Edits to a nanobody against a Spirochaetota amino acid-binding protein

The starting design is a 116-residue nanobody with no well-defined modelled position on its target, an amino acid-binding protein from Spirochaetota. All structures and effects on binding come from computation, not from experiment.

Target sequence, possibly one domain of the protein: MTIKELSIFVQNKKGKLAAISRLMGENEINIRAFNMQDTAEGYGIFRLIVDYTEKAREILQANHFTVSETEVAALALPDKPNALYNLLNLFAENGLNVEYIYAGANSVVMIKLDDPNKAGQILQKEGLPLINNTLKI

Starting nanobody: QVQLQESGGGLVQPGGSLRLSCAASGDISNILASGWYRQSPGKQRELVATIPGGESRPHVYSVKGRFTISRENAKNAWYLQMNSLKPEDTGVYYCHALGPTGRKSWGQGTQVTVSS

Folding the sequences together gives this model.
């Protein structure tokens, strides 16, 4: 139903995103999707979807990055007008708030919703094309 | 949700010290960063110090070298040691926690007053 997302605390940001990205590639970990949230207060959250999440987390922690995990819905959307609107309107009509959303490869979107149990029920009921394995992104 | 409670504020003379404490409860397992902000009279709230989640050793995030932040993960608490206090340090000090989704949780604030 959901996939794992790594959230990496980044402070003093010069070169840090490049270092994280290099560390993934050096360890044969593919980045499937990413997002950077800048707080404007000198730190941010770098979000990664990778093919081998547990390995990536361990490598990042061993290299002194603070990493947390969260779960997001991953959906393959048609590359057509209104595809995103239809999805977001479904959530709005069901009282679900989108905390954040970002795109990955292959027309996949990652979505963090504020009520994961209700979101899971709605996504299953609607038969949406959920992706439950980061290897398939 | 994360609930935060500050303590340790008060009135102190210039050159004195205070140690602020923040106790965290609720959904604390995924706090990405912890810290302190302050709001001086007539000014906007500003970042004082942060420490990454999971760090258990004292972490010097210095306001001009006088403040030290530390985190005690076993107690779900973090601290701001403030030394050599000056009148311009007067304000309301808020602890905060950053979650993995980018949401910030805030305490209610504790007053620090530095005056002769």
């Amino acid at each position: 139903m959901t996939i794992k997302e790594l959230s990496i605390f980044v402070q003093n940001k010069k070169g840090k995103l490049a270092a994280i990205s290099r560390l993934m590639g050096e360890n044969e970990i593919n980045i499937r999707a990413f997002n950077m949230q800048d707080t404007a207060e000198g730190y941010g959250i770098f979000r990664l979807i990778v093919d081998y999440t547990e390995k990536a987390r361990e490598i990042l922690q061993a290299n002194h990055f603070t990493v947390s995990e969260t779960e997001v819905a991953a959906l393959a959307l048609p590359d057509k007008p209104n595809a995103l609107y239809n999805l977001l309107n479904l959530f709005a009509e069901n009282g679900l708030n989108v905390e954040y959303i970002y795109a990955g490869a292959n027309s996949v979107v990652m979505i963090k919703l504020d009520d994961p149990n209700k979101a899971g029920q709605i996504l299953q009921k609607e038969g949406l094309p959920l992706i439950n394995n980061t290897l398939k992104i | 949700q994360v609930q935060l409670q500050e303590s340790g504020g008060g009135l102190v003379q210039p050159g004195g010290s205070l140690r602020l404490s923040c106790a965290a409860s609720g959904d604390i397992s995924n706090i990405l960063a912890s810290g302190w902000y302050r709001q001086s009279p007539g000014k906007q709230r500003e970042l004082v110090a942060t420490i990454p989640g999971g760090e258990s050793r004292p972490h010097v995030y210095s306001v001009k070298g006088r403040f030290t932040i530390s985190r005690e993960n076993a107690k779900n608490a973090w601290y701001l040691q403030m030394n050599s206090l000056k009148p311009e340090d007067t304000g309301v000090y808020y602890c905060h926690a950053l979650g993995p989704t980018g949401r910030k949780s805030w305490g209610q604030g504790t007053q620090v007053t530095v005056s002769s």

Residues are numbered sequentially along each chain, not by an antibody scheme. Each round edits the running best, initially the starting nanobody.

Round 1 makes Leu32Met/Lys104His, and the binder is predicted to bind about as well as before. The edits put a more flexible hydrophobic side chain in CDR1 and a mostly neutral ring in place of a positive charge in CDR3. Neither design can be placed reliably, so there are no contacts to compare, and the starting design stays.

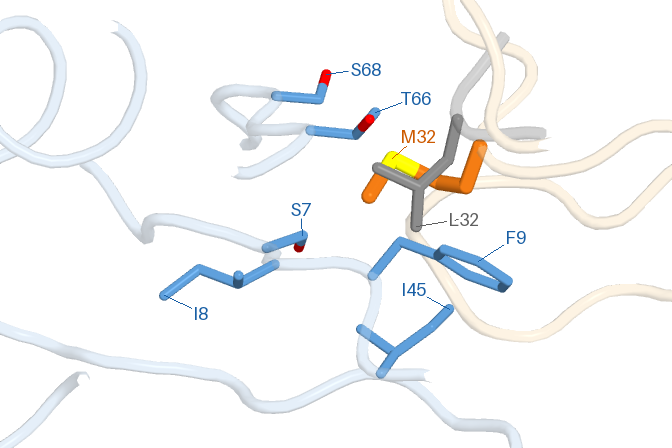
Leu32Met, with the old side chain in gray, the new one in orange and target residues including Phe9, Ile45 and Thr66 in blue. Here and below, any dashes link polar atoms that lie close in one sampled model; the description keeps to bonds found in a majority of the models.

Round 2 evaluates Pro52Gln/Gly53Ser/Thr101Tyr, and the predicted effect on binding is unfavorable. CDR2 gains polar side chains and CDR3 a large aromatic one, but the binder still finds no definite position. Contacts cannot explain the decline, and the edits are dropped.

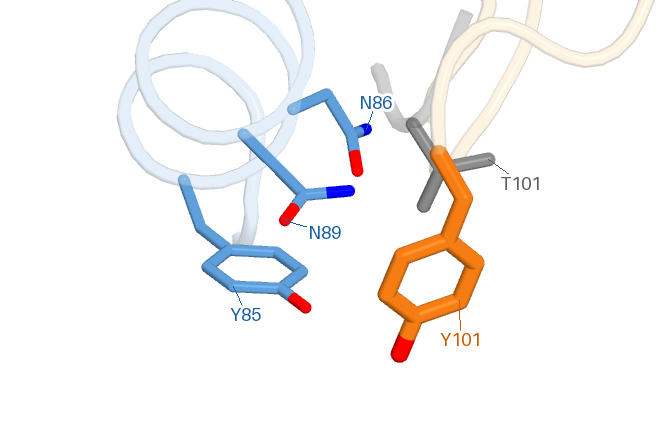
Thr101Tyr near target Tyr85, Asn86 and Asn89, with the old binder laid onto the new pose.

Round 3 logs Leu32Tyr/Gly54Asp/Glu55Arg, and predicted affinity improves greatly. The binder now settles against the target's strands. Its Tyr32 lies against target Ser7, Phe9, Ile45 and Thr66, and hydrogen-bonds to the Ser7 and Ser68 backbone and the Ser68 side chain. Binder Asp54 only grazes target Gln11, and Arg55 makes no lasting contact. A ring bearing a hydroxyl suits this partly hydrophobic, partly polar patch, making Tyr32 the likeliest contributor, although the round does not isolate it. All three edits enter the running best.

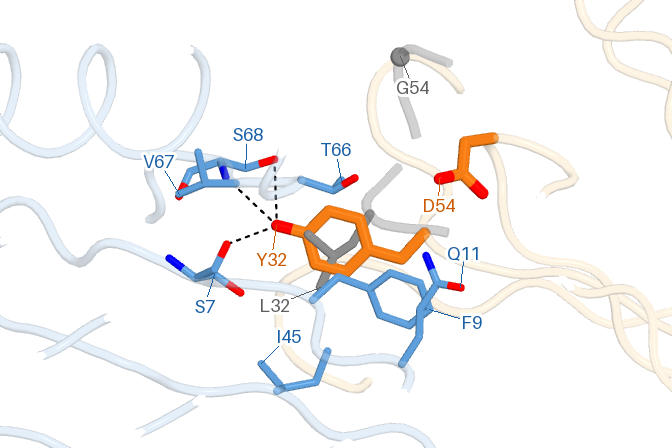
Leu32Tyr and Gly54Asp with target residues including Ser7, Phe9, Gln11 and Ser68.

With Tyr32His/Pro52Met/Leu98Phe in round 4, the binder is expected to bind far worse. Beforehand, Tyr32 covers its patch, Pro52 rests on target Phe9 and Gln11, and Leu98 meets target Thr39 and Tyr43. Afterwards there is no dependable pose. The smaller, more polar histidine may cover the patch poorly, or phenylalanine may crowd the interface. None of the edits is kept.

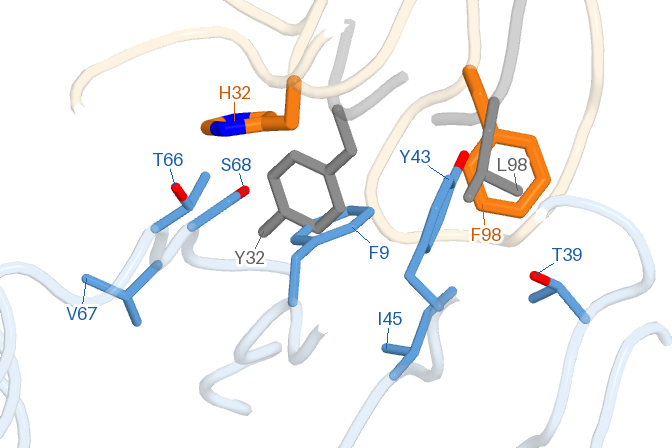
Tyr32His and Leu98Phe with target residues including Phe9, Thr39, Tyr43 and Thr66.

Round 5 evaluates Ser56Thr/Gly99Val/Thr101Ser, and the computed call is strongly unfavorable. In the running best, Ser56 hydrogen-bonds to target Gln11 and Gly99 brushes target Ile45, while Thr101 bonds through its backbone to target Arg47 and sits against target Thr70 and Lys112. The variant loses its defined position and is set aside. Added bulk at 99 or loss of the threonine methyl at 101 could be responsible.

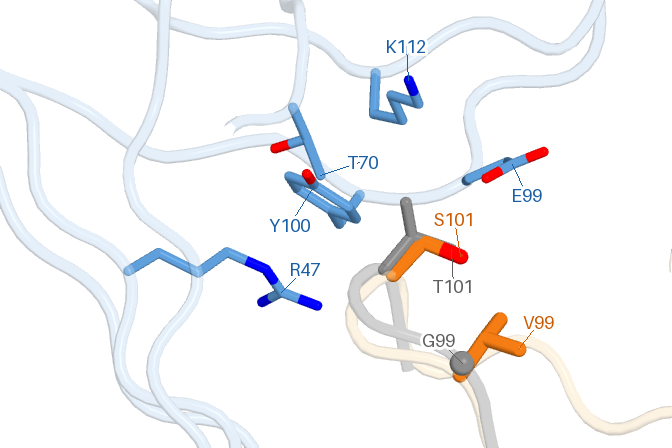
Thr101Ser and Gly99Val laid onto the earlier pose, with target residues including Arg47, Thr70 and Lys112.

Round 6 logs Arg57Thr/His59Val, and predicted affinity worsens sharply. Binder Arg57 only skims target Gln11, Asn12 and Tyr43, and His59 has no steady partner, yet the edited binder can no longer be placed. These sparse contacts do not explain so large a loss. The running best stands.

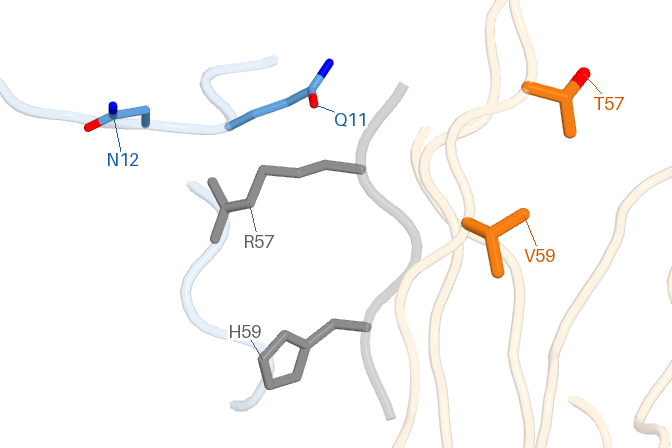
Arg57Thr and His59Val laid onto the earlier pose, with target Gln11 and Asn12.

As for Tyr32Leu/Arg57Thr/Pro58Ile in round 7, the binder ends up with far weaker predicted binding. Leucine lacks the ring and hydroxyl with which Tyr32 engages the target around Ser7, Phe9 and Ser68, whereas binder Arg57 and Pro58 have little or no contact to lose. The pose becomes uncertain and the variant is discarded. The reversion at 32 is a plausible cause, but Arg57Thr also features in the previous loss.

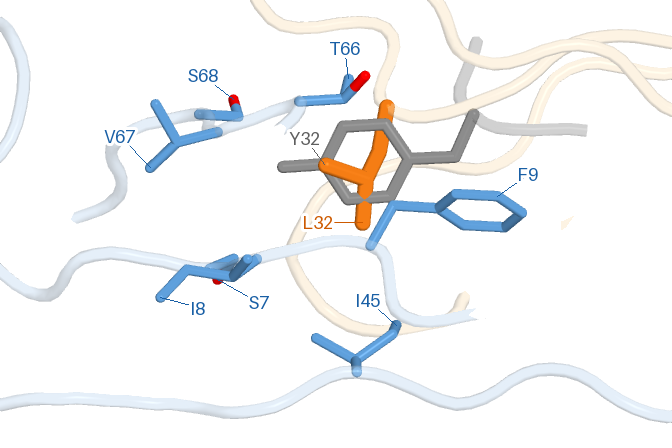
Tyr32Leu with target residues including Ser7, Phe9, Thr66 and Ser68.

Round 8 evaluates Pro52Leu/His59Val/Leu98Ala, and the predicted effect is favorable. Leu52 keeps the proline's contacts with target Phe9 and Gln11 and also reaches Val10 and Tyr43. Ala98 gives up leucine's packing against target Thr39 and Tyr43 for a light touch on Phe9 and Tyr43, and position 59 still has no steady partner.

The pose also shifts. Binder Tyr32 gains target Val67 but loses Ile45 and its bonds to the Ser7 and Ser68 backbone. New hydrogen bonds join binder Thr50 to the backbone of target Glu41, and the backbone of binder Pro100 to target Ser68. More hydrophobic reach at 52 with less bulk at 98 may let the binder seat better. The three edits are carried forward together.

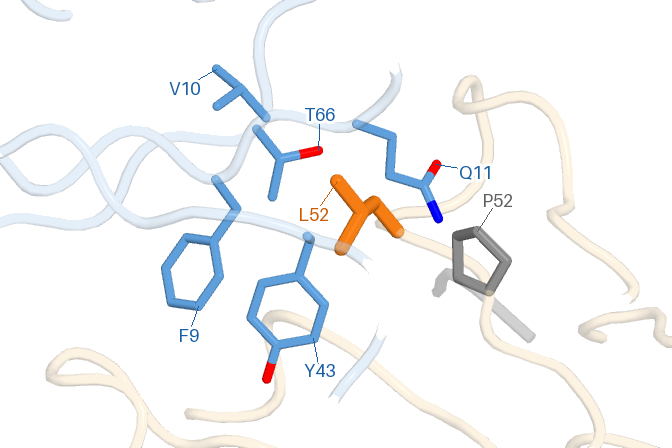
Pro52Leu with target residues including Phe9, Val10, Gln11 and Tyr43.

Round 9 logs Tyr32Glu/Gly53Phe/Thr101Ser, and modelled affinity falls steeply. A carboxylate replaces the ring lying on target Phe9, Thr66, Val67 and Ser68, probably a poor match for that uncharged surface. Phenylalanine adds bulk beside target Thr66, and serine trims a threonine that contacts target Thr70, Tyr100 and Lys112 and hydrogen-bonds to Glu99. No clear pose remains, and the edits are dropped.

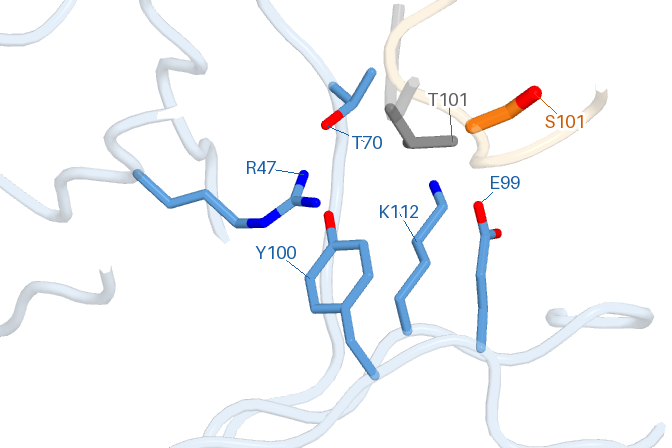
Thr101Ser laid onto the earlier pose, with target Arg47, Thr70, Glu99, Tyr100 and Lys112.

With Tyr32Trp/Arg57Thr/Arg103Gln in round 10, the binder is predicted to bind worse. Trp32 covers the same target residues as tyrosine and adds a hydrogen bond to the backbone of target Val67. Thr57 now grazes target Gln11, and Gln103, like arginine, only brushes target Glu99. Binder Leu52, however, loses target Val10. That loss, or removing a positive charge near Glu99, may outweigh the new bond. The running best is unchanged.

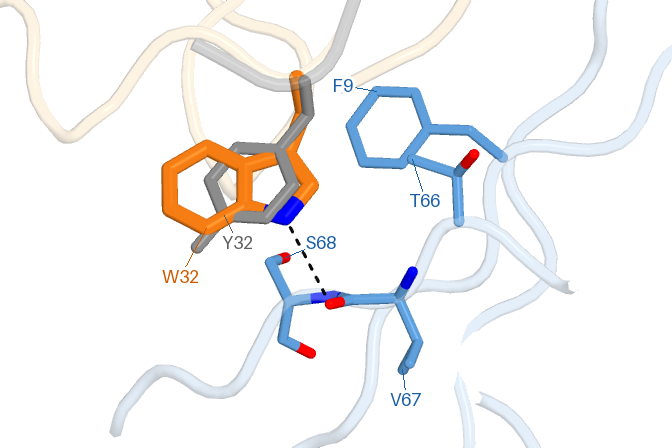
Tyr32Trp with target Phe9, Thr66, Val67 and Ser68.

Round 11 evaluates Tyr32Phe/Gly53Leu/Arg103Lys, and the computed call is neutral. Phe32 preserves the packing against target Phe9, Thr66, Val67 and Ser68, suggesting that in this pose the ring matters more than the hydroxyl. Leu53 and Lys103 retain their predecessors' marginal contacts with target Thr66 and Glu99, respectively. The edits are not adopted.

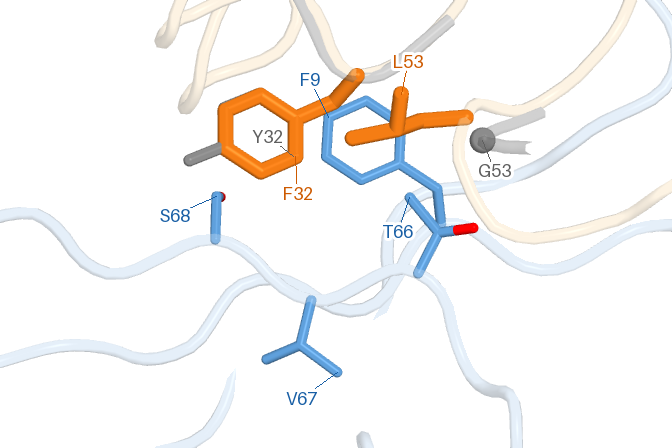
Tyr32Phe and Gly53Leu with target Phe9, Thr66, Val67 and Ser68.

As for Val59Ala/Pro100Val/Gly102Ile in round 12, predicted binding ends up far worse. In the running best, Pro100 bonds through its backbone to target Ser68 and leans on Thr70, Gly102 lightly touches target Phe9 and Ile45, and Val59 has no steady contact. Replacing both a rigid proline and a compact glycine with branched residues may reshape CDR3. The variant has no settled position and is rejected.

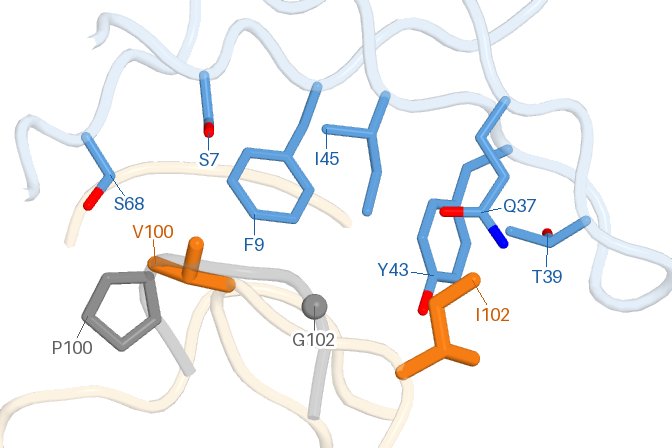
Pro100Val and Gly102Ile with target residues including Phe9, Tyr43, Ile45 and Ser68.

Round 13 logs Tyr32Leu/Gly53Asn/Gly102Arg, and expected affinity worsens greatly. The ring facing target Phe9 is removed again, asparagine replaces the glycine beside target Thr66, and a long charged side chain replaces the one near hydrophobic target Phe9 and Ile45. The edit at either 32 or 102 could explain why the pose is lost. Nothing is carried forward.

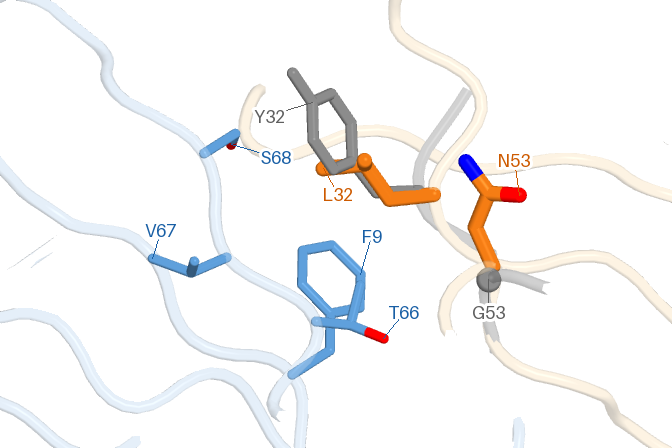
Tyr32Leu and Gly53Asn with target Phe9, Thr66, Val67 and Ser68.

Round 14 evaluates Ile28Thr/Arg103Lys, and the predicted effect is favorable. Position 28 in CDR1 becomes more polar but has no consistent target contact with either residue. Lys103 keeps the positive charge and the faint contact with target Glu99. The contacts do not explain the gain, and Arg103Lys also appears in the neutral round 11, so neither edit can be credited alone. Both join the running best.

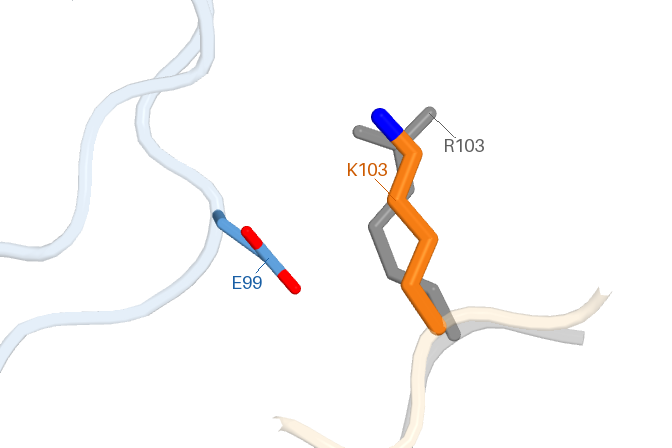
Arg103Lys with target Glu99.

With Tyr32Ile/Asp54Tyr/Gly102Val in round 15, the binder is expected to bind far worse. Isoleucine cannot offer the flat face that Tyr32 presents to target Phe9, Thr66, Val67 and Ser68. The other edits enlarge residues that just reach the target, Asp54 at target Thr66 and Gly102 at target Phe9 and Ile45. Lost packing or crowding may account for the undefined pose, and the edits are dropped.

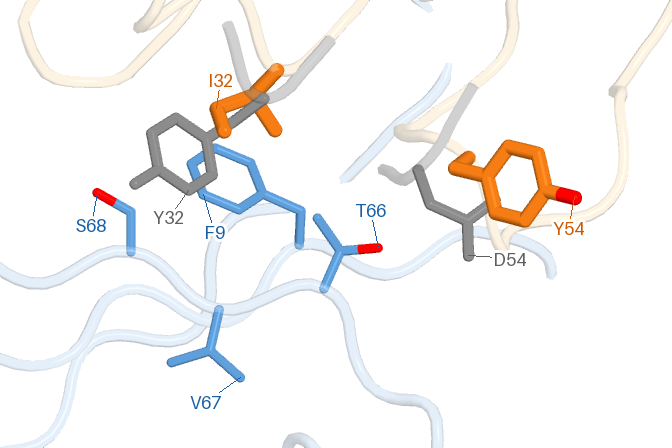
Tyr32Ile and Asp54Tyr with target Phe9, Thr66, Val67 and Ser68.

Round 16 evaluates Thr50Asn/Arg57Thr/Gly99Tyr, and the computed call is strongly unfavorable. Binder Thr50 hydrogen-bonds to the backbone of target Glu41 and rests against Tyr43, a double role that asparagine may not reproduce. Tyrosine may also be too large where Gly99 skims target Phe9, while Arg57 has no steady contact to lose. The variant cannot be reliably placed and is not kept.

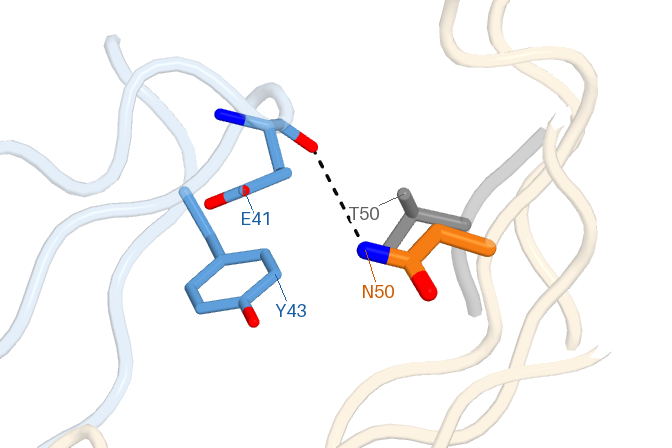
Thr50Asn with target Glu41 and Tyr43.

Round 17 logs Thr50Ile/Pro100Ile/Thr101Arg, and predicted affinity drops sharply. Isoleucine at 50 has no hydroxyl to offer the backbone of target Glu41, and at 100 it removes the proline ring next to target Thr70. Arginine at 101 brings bulk and positive charge to a site bordered by target Arg47 and Lys112, which may repel it despite the nearby Glu99. The pose is again unresolved, and the running best stands.

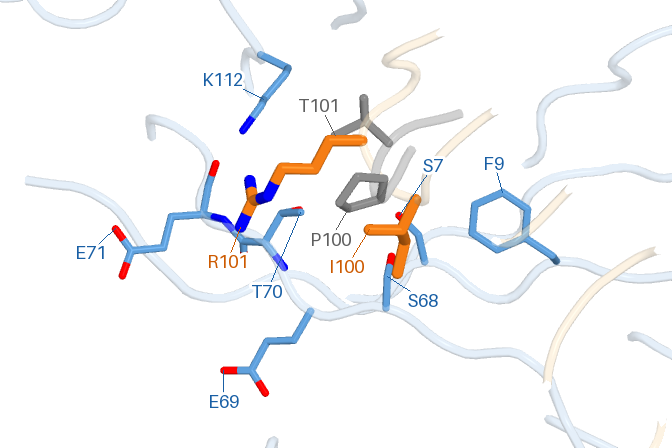
Thr101Arg and Pro100Ile laid onto the earlier pose, with target residues including Ser68, Thr70 and Lys112.

The best design overall is that of round 14, carrying Ile28Thr/Leu32Tyr/Pro52Leu/Gly54Asp/Glu55Arg/His59Val/Leu98Ala/Arg103Lys. It is predicted to bind far better than the starting design, with moderate confidence in the modelled interface.

Final sequence: QVQLQESGGGLVQPGGSLRLSCAASGDTSNIYASGWYRQSPGKQRELVATILGDRSRPVVYSVKGRFTISRENAKNAWYLQMNSLKPEDTGVYYCHAAGPTGKKSWGQGTQVTVSS

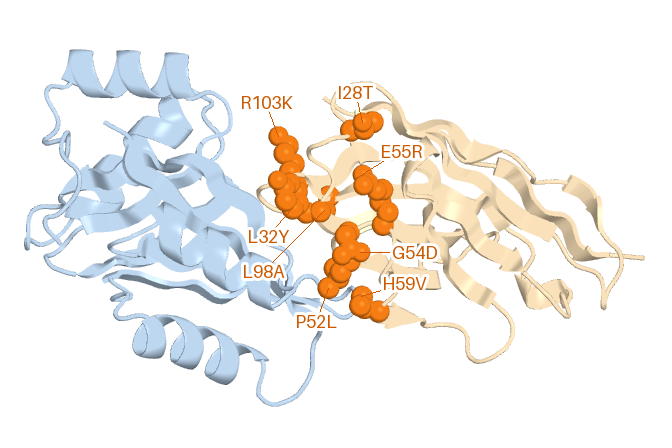
The final complex, with the target in pale blue, the binder in pale orange and side chains that differ from the start as orange spheres.

The predictions favor a binder that covers the target's strand surface around Phe9 and Tyr43. At binder position 32 they favor tyrosine, with phenylalanine apparently tolerated, against target Phe9, Thr66, Val67 and Ser68. Leucine at 52, accompanied by a small residue at 98, spans target Phe9, Gln11 and Tyr43. Threonine at 50 supplies both a hydrogen bond to the backbone of target Glu41 and packing against Tyr43. In CDR3, Pro100 and Thr101 make backbone bonds to target Ser68 and Arg47, respectively, and both rest on target Thr70. Other unchanged binder residues complete the interface: Tyr37 hydrogen-bonds to target Glu41, Leu47 lies against it and Lys104 forms a salt bridge with it, while Ala33 meets target Tyr43 and Val60 meets target Gly42.

The predictions disfavor aliphatic, acidic or histidine side chains at binder position 32 and, less severely, tryptophan. They also argue against enlarging binder Gly99 or Gly102, or replacing Thr50, Pro100 or Thr101. Every variant with Arg57Thr fares worse too, although its contacts give no clear reason. Because each round combines edits, these preferences for single positions remain inferences.